# Sequential Edits to a Nanobody Against a Sel1 Repeat Family Protein

The target is a Sel1 repeat family protein from *Thalassionema nitzschioides*. Residues are numbered sequentially along each chain shown.

Target sequence: MGIIQDQKTARVWYEKTALKGYSRAANNLACSHRDGEGGPVNRKEAVKWFRVAAELGHAQAATNLGLALMSGNGVNRDLKDAEVWLKKSAEAGDEPAVSQLDYLNFMTSIT

Starting nanobody sequence: QVQLVESGGGLVQPGGSLRLSCAASGFTSSPYIMAWFRQAPGKEREGVSWLSSILNLPTYVDSVKDRFTISRHNANNTVYLQMNMLKPEDTAIYYCAARQRLRYGTGGVVMDYWGQGTQVTVSS

The two are predicted to dock like this:
């Protein structure tokens, strides 16, 4: 039994399922790329799949996308786009988005 | 009771360096934003640099970017501001501030606690 082989198998499954339009699978695929589970870390690919999942309505993916946009991690920093996604996620009930939105408000107000 | 104490200010020539410290005590949990503000004579107080536990990404206003570095020592909740290449326009009272309470998108620049400030004077 190898945890790395299990992660490779999971990534293949997530990709097949995400391509069918399943937002949870797209989010899991994004996390796999972000965390290097089943292959090397690829932050640009993670952001791509977080965006796919967020556009399909996945709240946690919208939070993860917003965080990446605020930090410029795997994507060019874009605080306006981050606000859009964090507001959507907070309205959908994702609690971590609230603290990120509060910090974003601080950053945009102080500048 | 919460206390923020700044130290490290002083008189320095243009091009010189200073390191400010902010010792934080009395917090039951770490504040999620620690920030440096400054106020020059006759000016409004402005943000300079800050850190957040949410993102942990040092952030700076443009006028000090690449000259100032903010850092944190986790063990004693102390925040530092390394100020290099100092200019006369950096002359100000520098304040440490903390936000501990979260506000959903409405908090603006409100800080929950402020230090008393430390004077930095850049003069030839």
């Amino acid at each position: 039994m190898g945890i790395i082989q299990d992660q490779k198998t999971a990534r293949v499954w997530y990709e097949k399922t995400a391509l069918k339009g399943y937002s949870r699978a797209a989010n899991n695929l994004a996390c796999s790329h972000r965390d290097g589970e089943g292959g090397p870390v690829n932050r640009k690919e993670a952001v791509k799949w977080f965006r796919v999942a967020a556009e399909l309505g996945h709240a946690q993916a919208a939070t993860n996308l917003g965080l990446a946009l605020m930090s410029g991690n795997g994507v060019n920093r874009d605080l306006k786009d981050a606000e859009v996604w964090l507001k959507k996620s907070a309205e959908a009930g994702d609690e971590p988005a609230v603290s990120q939105l509060d910090y974003l408000n601080f950053m945009t107000s102080i500048t | 009771q919460v206390q923020l104490v700044e130290s490290g200010g002083g008189l320095v020539q243009p091009g010189g360096s200073l390191r400010l410290s902010c010792a934080a005590s009395g917090f039951t949990s770490s504040p999620y934003i620690m920030a440096w503000f400054r106020q020059a004579p006759g000016k409004e107080r402005e943000g300079v640099s800050w850190l957040s536990s949410i993102l942990n990404l040092p952030t700076y206003v443009d006028s000090v970017k690449d000259r100032f570095t903010i850092s944190r020592h986790n063990a004693n909740n102390t925040v530092y501001l390394q100020m290099n290449m100092l200019k006369p326009e950096d002359t100000a009272i520098y304040y440490c501030a903390a936000r501990q309470r979260l506000r959903y998108g409405t908090g603006g620049v409100v800080m929950d606690y402020w230090g008393q400030g430390t004077q930095v004077t850049v003069s030839s």

Every structure and every binding outcome described here was computed; nothing was measured in the laboratory.

## Trial 1: L57Y/R99Y/Y104P

The first trial changed one residue in CDR2 and two in CDR3 of the starting nanobody. Binder L57 lay against the target's S71. Binder R99 formed a salt bridge with the target's D102 and also contacted F106, while binder Y104 rested on V98. The swaps put tyrosine at 57 and 99 and proline at 104.

The triple variant was a far poorer predicted binder, and the starting design remained the working design. The model gave no reliable placement for the new side chains, so their contacts cannot be described. One likely cost is at position 99, where tyrosine has no charge to pair with the acidic D102.

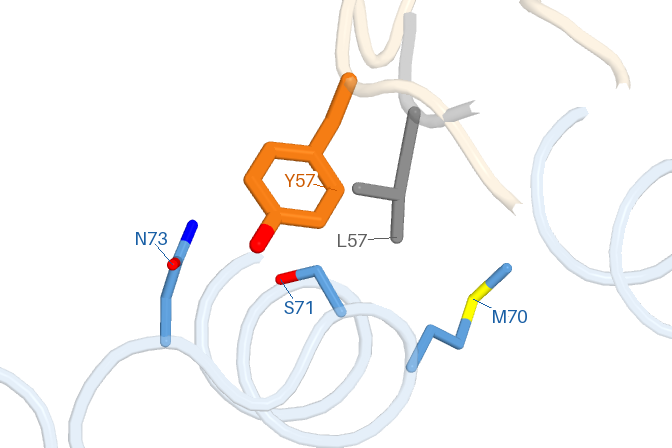
Close-up of L57Y, with the old side chain in gray, the new one in orange and target residues M70, S71 and N73 in blue. Each close-up shows one of several predicted models, with close polar atoms joined by dashes; the text follows the consensus of the predictions, so the two can differ.

## Trial 2: S52G/Y104F/G108T

Binder S52, in CDR2, touched the target's Y103. In CDR3, Y104 contacted V98, and the backbone of G108 hydrogen-bonded to N105. This trial removed the side chain at 52, took the hydroxyl off the tyrosine at 104 and gave position 108 a threonine side chain.

Predicted binding was greatly reduced, and none of the three swaps was kept. Again the variant had no dependable modelled interface. Glycine has no side chain with which to replace the serine's contact with Y103, which may have contributed, but the three effects cannot be separated.

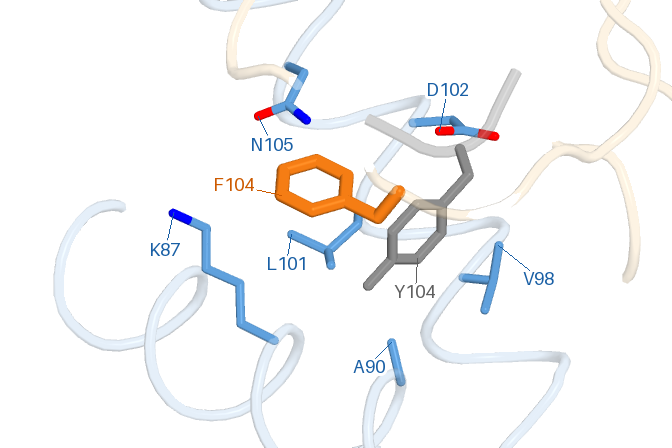
Close-up of Y104F, with target residues K87, A90, V98, L101, D102 and N105.

## Trial 3: I33Y/L55P/G108D

Binder I33, in CDR1, sat against the target's Y103 and F106. Binder L55, in CDR2, reached L67, M70, S71 and Y103, the widest set of side-chain contacts in the starting design. G108 contributed its backbone hydrogen bond to N105. The swaps introduced tyrosine, proline and aspartate respectively.

The variant ranked far lower than the working design, which stayed as it was. No trustworthy arrangement of the new residues emerged. Proline offers less nonpolar surface than leucine, so a weaker fit against L67 and M70 is a plausible part of the loss.

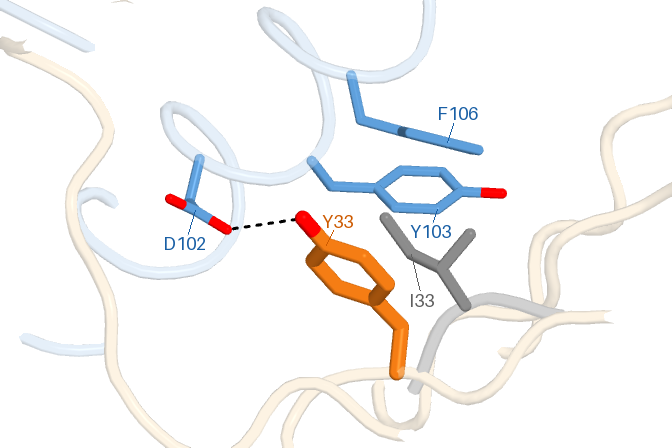
Close-up of I33Y, with target residues D102, Y103 and F106.

## Trial 4: L57F/Y104L

This trial returned to two positions already tested, 57 and 104, with different side chains. In the working design, still the starting one, L57 touched the target's S71 and Y104 touched V98. Phenylalanine replaced the first and leucine the second.

The pair was predicted to diminish binding, and it was set aside. F57 kept the contact with S71. At 104 the contact with V98 disappeared, and the binder's backbone there hydrogen-bonded to D102 instead. The neighboring L55 also lost its contact with S71. These lost nonpolar and neighboring contacts may account for the decline.

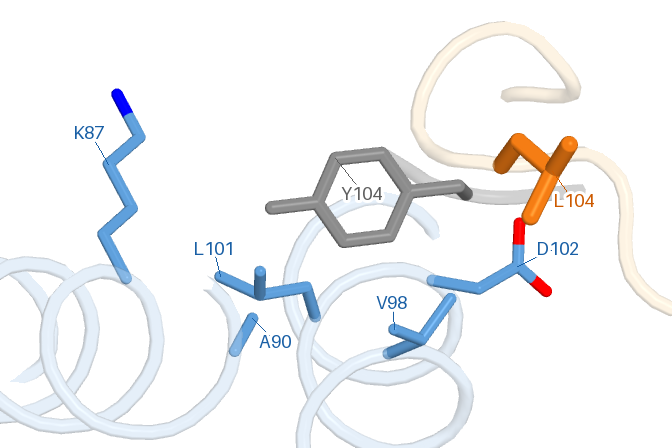
Close-up of Y104L, with target residues K87, A90, V98, L101 and D102.

## Trial 5: A35T/I54Y/T59I

Binder A35, in CDR1, had only a slight contact with the target's F106, and T59, in CDR2, a similarly slight one with Y103. I54 was more engaged, lying against S99 and Q100. The swaps made 35 polar, 54 large and aromatic, and 59 fully nonpolar.

The result was a far poorer predicted binder, so the working design did not change. The modelled pose was too uncertain to show where the new side chains went. Tyrosine is much bulkier than isoleucine, and may have been hard to accommodate beside S99 and Q100.

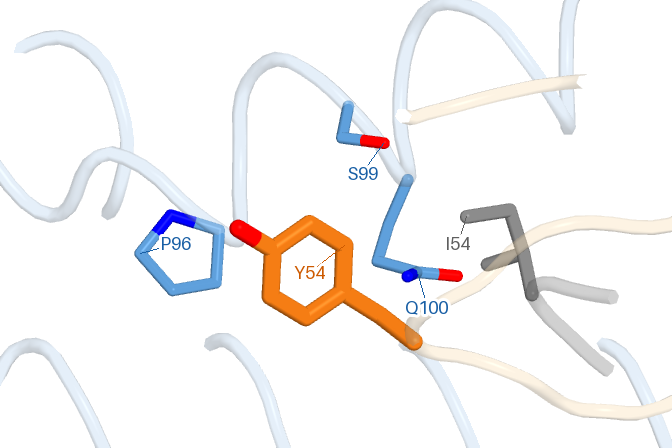
Close-up of I54Y, with target residues P96, S99 and Q100.

## Trial 6: Y32N/L102P/V109T

Binder Y32, in CDR1, hydrogen-bonded to the target's D102. In CDR3, L102 contacted S99, and V109 lay against S109 and I110. The trial placed the smaller, polar asparagine at 32, proline at 102 and threonine at 109.

Predicted binding was improved, and all three swaps entered the working design. N32 kept the hydrogen bond to D102 and added one to the backbone of S99. P102 touched V98, S99 and D102, and T109 held the valine's two contacts. Nearby, S52 gained a hydrogen bond to Q100, although L55 lost its contacts with S71 and Y103. The extra polar contacts at 32 are a reasonable partial explanation, but no variant tested them alone.

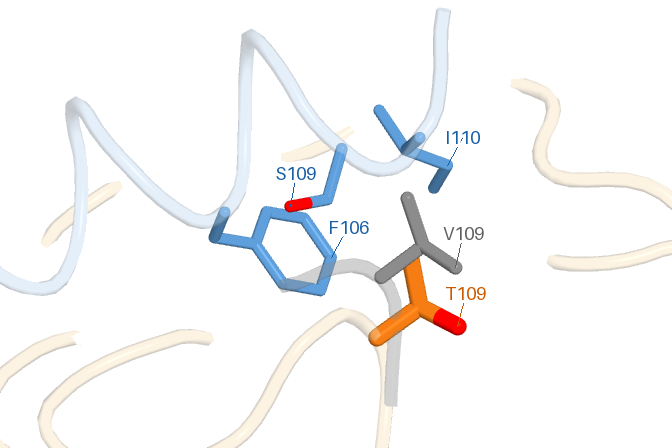
Close-up of V109T, with target residues F106, S109 and I110.

## Trial 7: L57F/Y104L/V110D

The pair from trial 4 was tried again in the new working design, now with V110D. By this stage L57 touched the target's M70 and S71, and its backbone hydrogen-bonded to Y103. Y104 still contacted V98, while V110 had no lasting contact with the target.

Predicted binding was essentially unchanged, and the working design kept its original residues at all three positions. F57 retained only S71, L104 had slight contacts with V98 and D102, and D110 remained without a lasting partner. N32 gained a hydrogen bond to S99, which may have offset some of what was lost at 57.

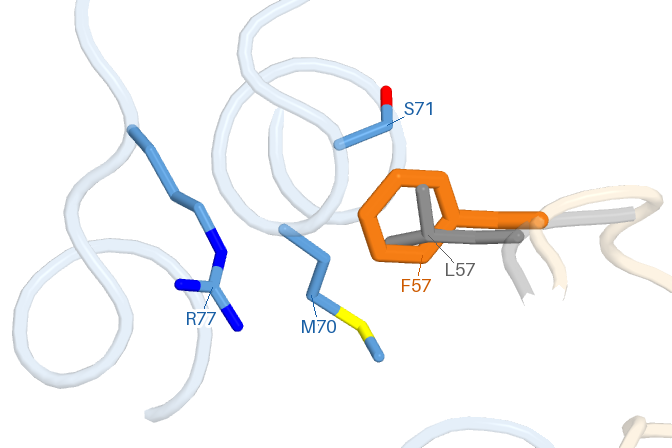
Close-up of L57F, with target residues M70, S71 and R77.

## Trial 8: I54P/L57F/Y104L

Here the same pair was joined by a proline at 54. In the working design, I54 lay against the target's P96, L57 touched M70 and S71 with a backbone hydrogen bond to Y103, and Y104 met V98.

The triple variant ranked level with the working design and was not carried forward. P54 preserved the contact with P96. F57 kept all the leucine's contacts and added its side chain to Y103, while L104 moved to L101 and D102. Elsewhere, L55 exchanged M70 for P96, and P102 lost S99. Gains and losses were mixed, which fits the flat outcome.

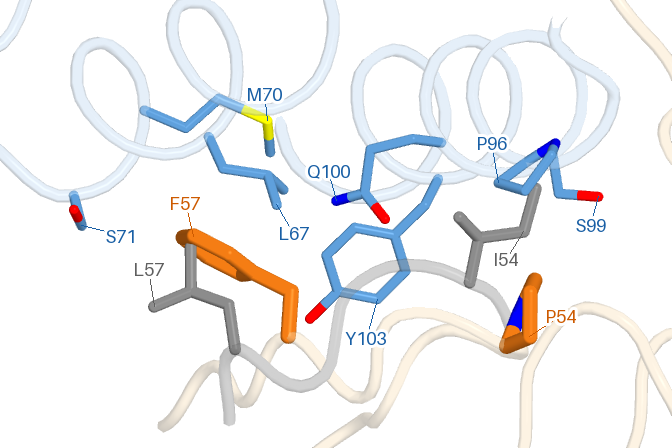
Close-up of I54P and L57F, with the old binder laid onto the new pose and target residues L67, M70, S71, P96, S99, Q100 and Y103.

## Trial 9: I54P/L57F/P58A

The two CDR2 swaps of trial 8 stayed, Y104 was left alone, and alanine replaced proline at 58. Binder P58 had made no lasting contact. I54 again began against the target's P96, and L57 against M70 and S71 with its backbone bond to Y103.

This combination was a better predicted binder, and its three swaps joined the working design. P54 held P96, and F57 touched M70, S71 and Y103 while keeping the backbone bond. A58 made only a slight contact with Y103. T59 gained a backbone hydrogen bond to Y103, and W50 reached M107. The aromatic ring at 57 probably suits the neighboring Y103, but trial 8 had the same contacts there without a gain, so they are not a full explanation.

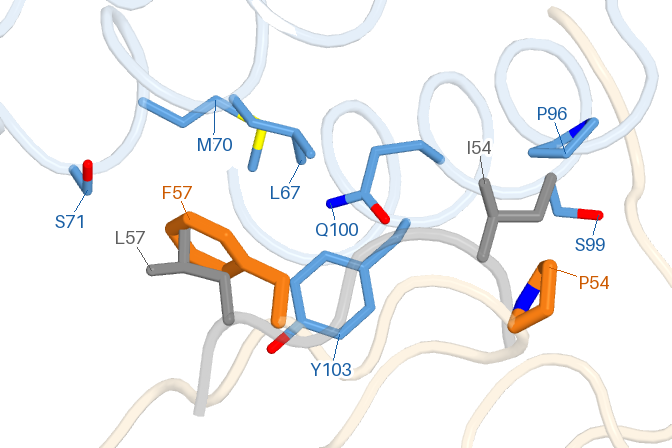
Close-up of I54P and L57F, with the old binder laid onto the new pose and target residues L67, M70, S71, P96, S99, Q100 and Y103.

## Trial 10: L51M/T59V/R101D

Binder L51 had a slight contact with the target's Y103. T59 was now well engaged, with backbone and side-chain hydrogen bonds to Y103 and a contact with M107. R101, in CDR3, came only slightly near D102. The swaps were to methionine, valine and aspartate.

The variant was predicted to diminish binding severely, and the working design stood. Its interface could not be modelled with confidence. Valine is close to threonine in size but cannot form the side-chain hydrogen bond to Y103, a likely contributor.

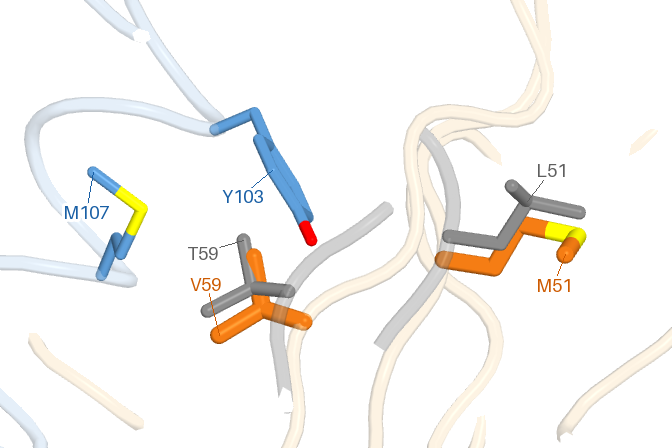
Close-up of L51M and T59V, with target residues Y103 and M107.

## Trial 11: N56G/Y104L

Binder N56, in CDR2, had no lasting contact with the target. Y104 now had only a slight one, with D102. Glycine went in at 56 and leucine at 104.

The pair ranked far lower, and neither swap was retained. L104 did make firmer contacts, with L101 and D102, and N32 formed hydrogen bonds to both the backbone and side chain of S99. Against that, W50 lost M107, P54 lost P96 and R99 lost F106. Glycine is unusually flexible and may have loosened CDR2, although position 56 itself showed no change in contact.

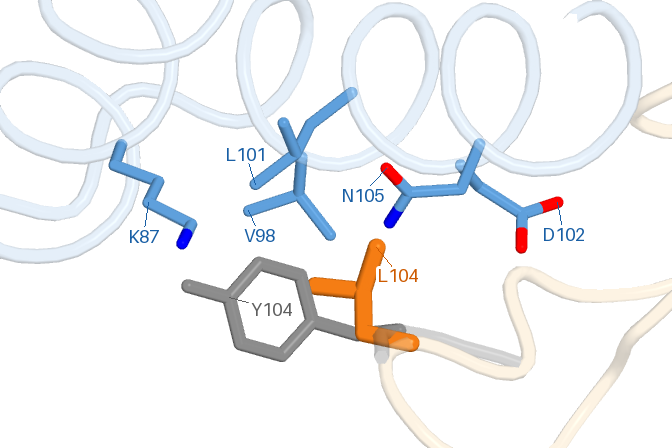
Close-up of Y104L, with target residues K87, V98, L101, D102 and N105.

## Trial 12: Y104L/G108E

Leucine at 104 was tried once more, this time with glutamate at 108. The starting contacts were modest: Y104 slightly touched the target's D102, and G108 slightly touched F106.

The pair was predicted to boost binding, and both swaps were carried forward. L104 rested on L101 and D102, E108 kept its slight contact with F106, N32 gained hydrogen bonds to the backbone and side chain of S99, and T109 reached F106. Leucine is a natural nonpolar partner for L101. Yet L104 made the same contacts in trial 11, so they alone do not explain the improvement.

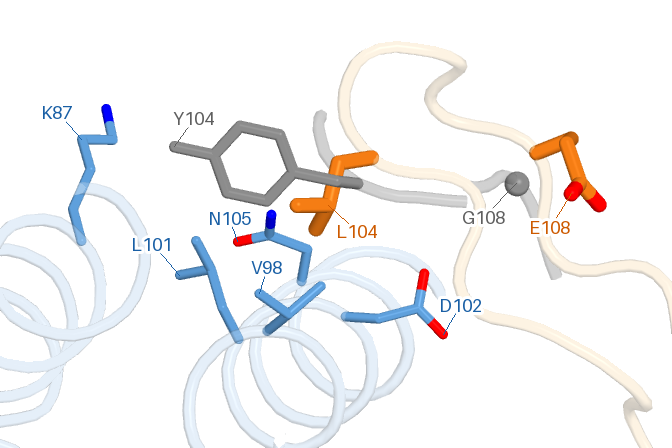
Close-up of Y104L and G108E, with target residues K87, V98, L101, D102 and N105.

## Trial 13: S53G/L55F/R99K

Binder S53 slightly touched the target's S99. L55 now contacted L67, P96 and Q100, and R99 combined its salt bridge to D102 with a contact on F106. The swaps were to glycine, phenylalanine and lysine.

Affinity was expected to fall sharply, and the working design was left intact. The new contacts could not be placed reliably. Lysine retains the positive charge, so loss of charge cannot be the reason; the larger ring at 55 may have crowded its surroundings.

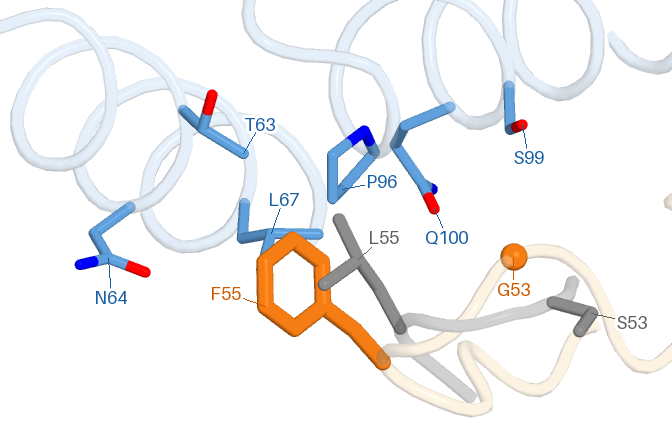
Close-up of S53G and L55F, with the variant laid onto the earlier design's pose and target residues T63, N64, L67, P96, S99 and Q100.

## Trial 14: S53P/L104Y

This trial restored tyrosine at 104 and put proline at 53. Binder S53 had its slight contact with the target's S99, and L104 lay against L101 and D102.

The variant was a far poorer predicted binder and was dropped. P53 had no lasting contact, and Y104 kept L101 but lost D102. S52 lost its hydrogen bond to Q100, W50 lost M107 and P54 lost P96. Since earlier working designs carried Y104, the rigid proline at 53 may have disturbed CDR2, though the two swaps were not separated.

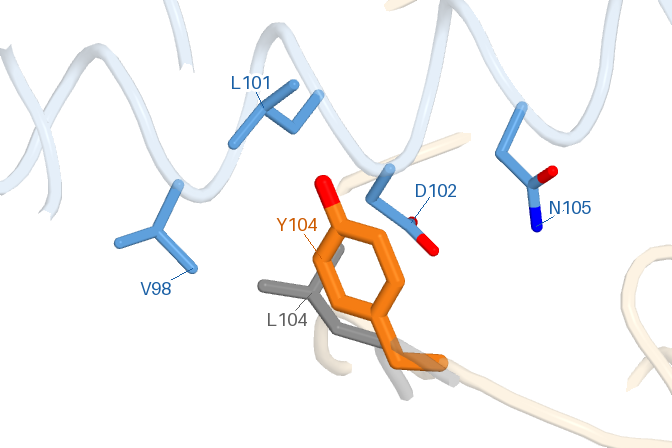
Close-up of L104Y, with target residues V98, L101, D102 and N105.

## Trial 15: L55F/A58L/L104I

Binder L55 touched the target's L67, P96 and Q100, A58 had a slight contact with Y103, and L104 met L101 and D102. Larger side chains replaced the first two, and isoleucine took the place of leucine at 104.

Predicted binding was much reduced, leaving the working design unchanged. F55 kept all the leucine's contacts and added T63, while L58 still only grazed Y103. I104, however, had no lasting contact, and R99 lost F106. The different shape of isoleucine may have cost the contacts at 104.

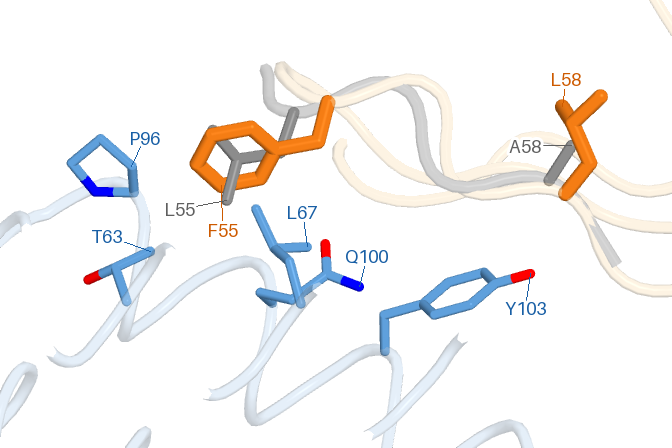
Close-up of L55F and A58L, with target residues T63, L67, P96, Q100 and Y103.

## Trial 16: F57L/P102I/L104T

Binder F57 touched the target's M70, S71 and Y103, with a backbone hydrogen bond to Y103. P102 contacted V98 and D102, and L104 contacted L101 and D102. The swaps restored leucine at 57 and introduced isoleucine at 102 and threonine at 104.

The variant ranked far lower and was not adopted. L57 exchanged S71 for L67 but kept its other contacts, I102 lost V98, and T104 lost both partners. N32 also lost its bond to the backbone of S99. Threonine's smaller, more polar side chain is a poorer match for L101, a probable part of the decline.

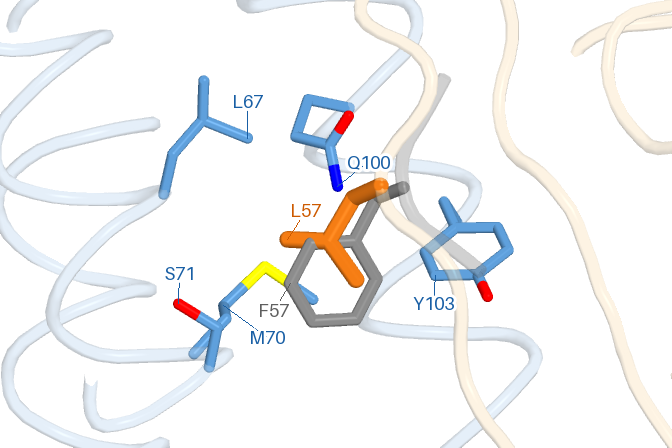
Close-up of F57L, with target residues L67, M70, S71, Q100 and Y103.

## The final design

The best design overall was the one from trial 12. It differs from the start by Y32N, I54P, L57F, P58A, L102P, Y104L, G108E and V109T, and is a far better predicted binder.

Final nanobody sequence: QVQLVESGGGLVQPGGSLRLSCAASGFTSSPNIMAWFRQAPGKEREGVSWLSSPLNFATYVDSVKDRFTISRHNANNTVYLQMNMLKPEDTAIYYCAARQRPRLGTGETVMDYWGQGTQVTVSS

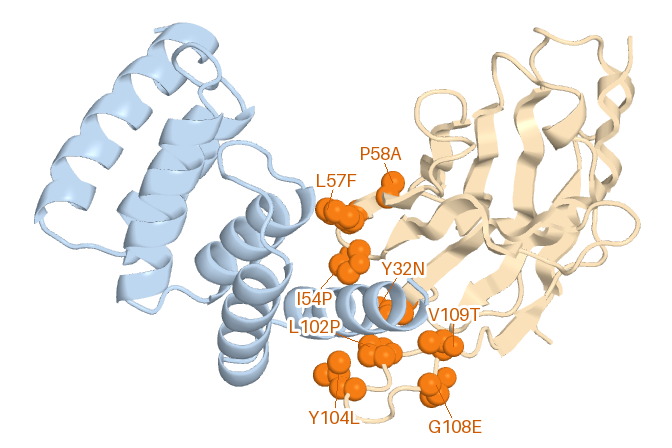
The whole final complex, with the target in pale blue, the binder in pale orange and the side chains that differ from the start as orange spheres.

## What this target wants from a binder

The predictions favor a binder that surrounds the target's Y103 and F106 while securing S99 and D102. Binder I33, W50, S52, F57 and T59 gather around Y103. Nonpolar or aromatic side chains suit most of these positions, with small hydroxyl-bearing ones at 52 and 59. F57 appears in the best design, but its value depended on its companions.

Near S99 and D102, a small polar residue at 32 is favored, as is arginine at 99. Both replacements for R99, including lysine, came in groups that fared far worse. Leucine at 55 likewise outlasted proline and phenylalanine, and proline at 54 keeps contact with P96.

At 104, leucine is favored alongside E108, with L101 as its nonpolar partner, but it also appeared in weaker combinations. Threonine at 109 and proline at 102 fit the final interface, though neither was tested alone.

The predictions advise against removing the polar side chains at 52 and 59, placing a bulky tyrosine at 54, or altering 53 and 56 merely because they touch little. These cautions remain provisional, because every trial combined several swaps.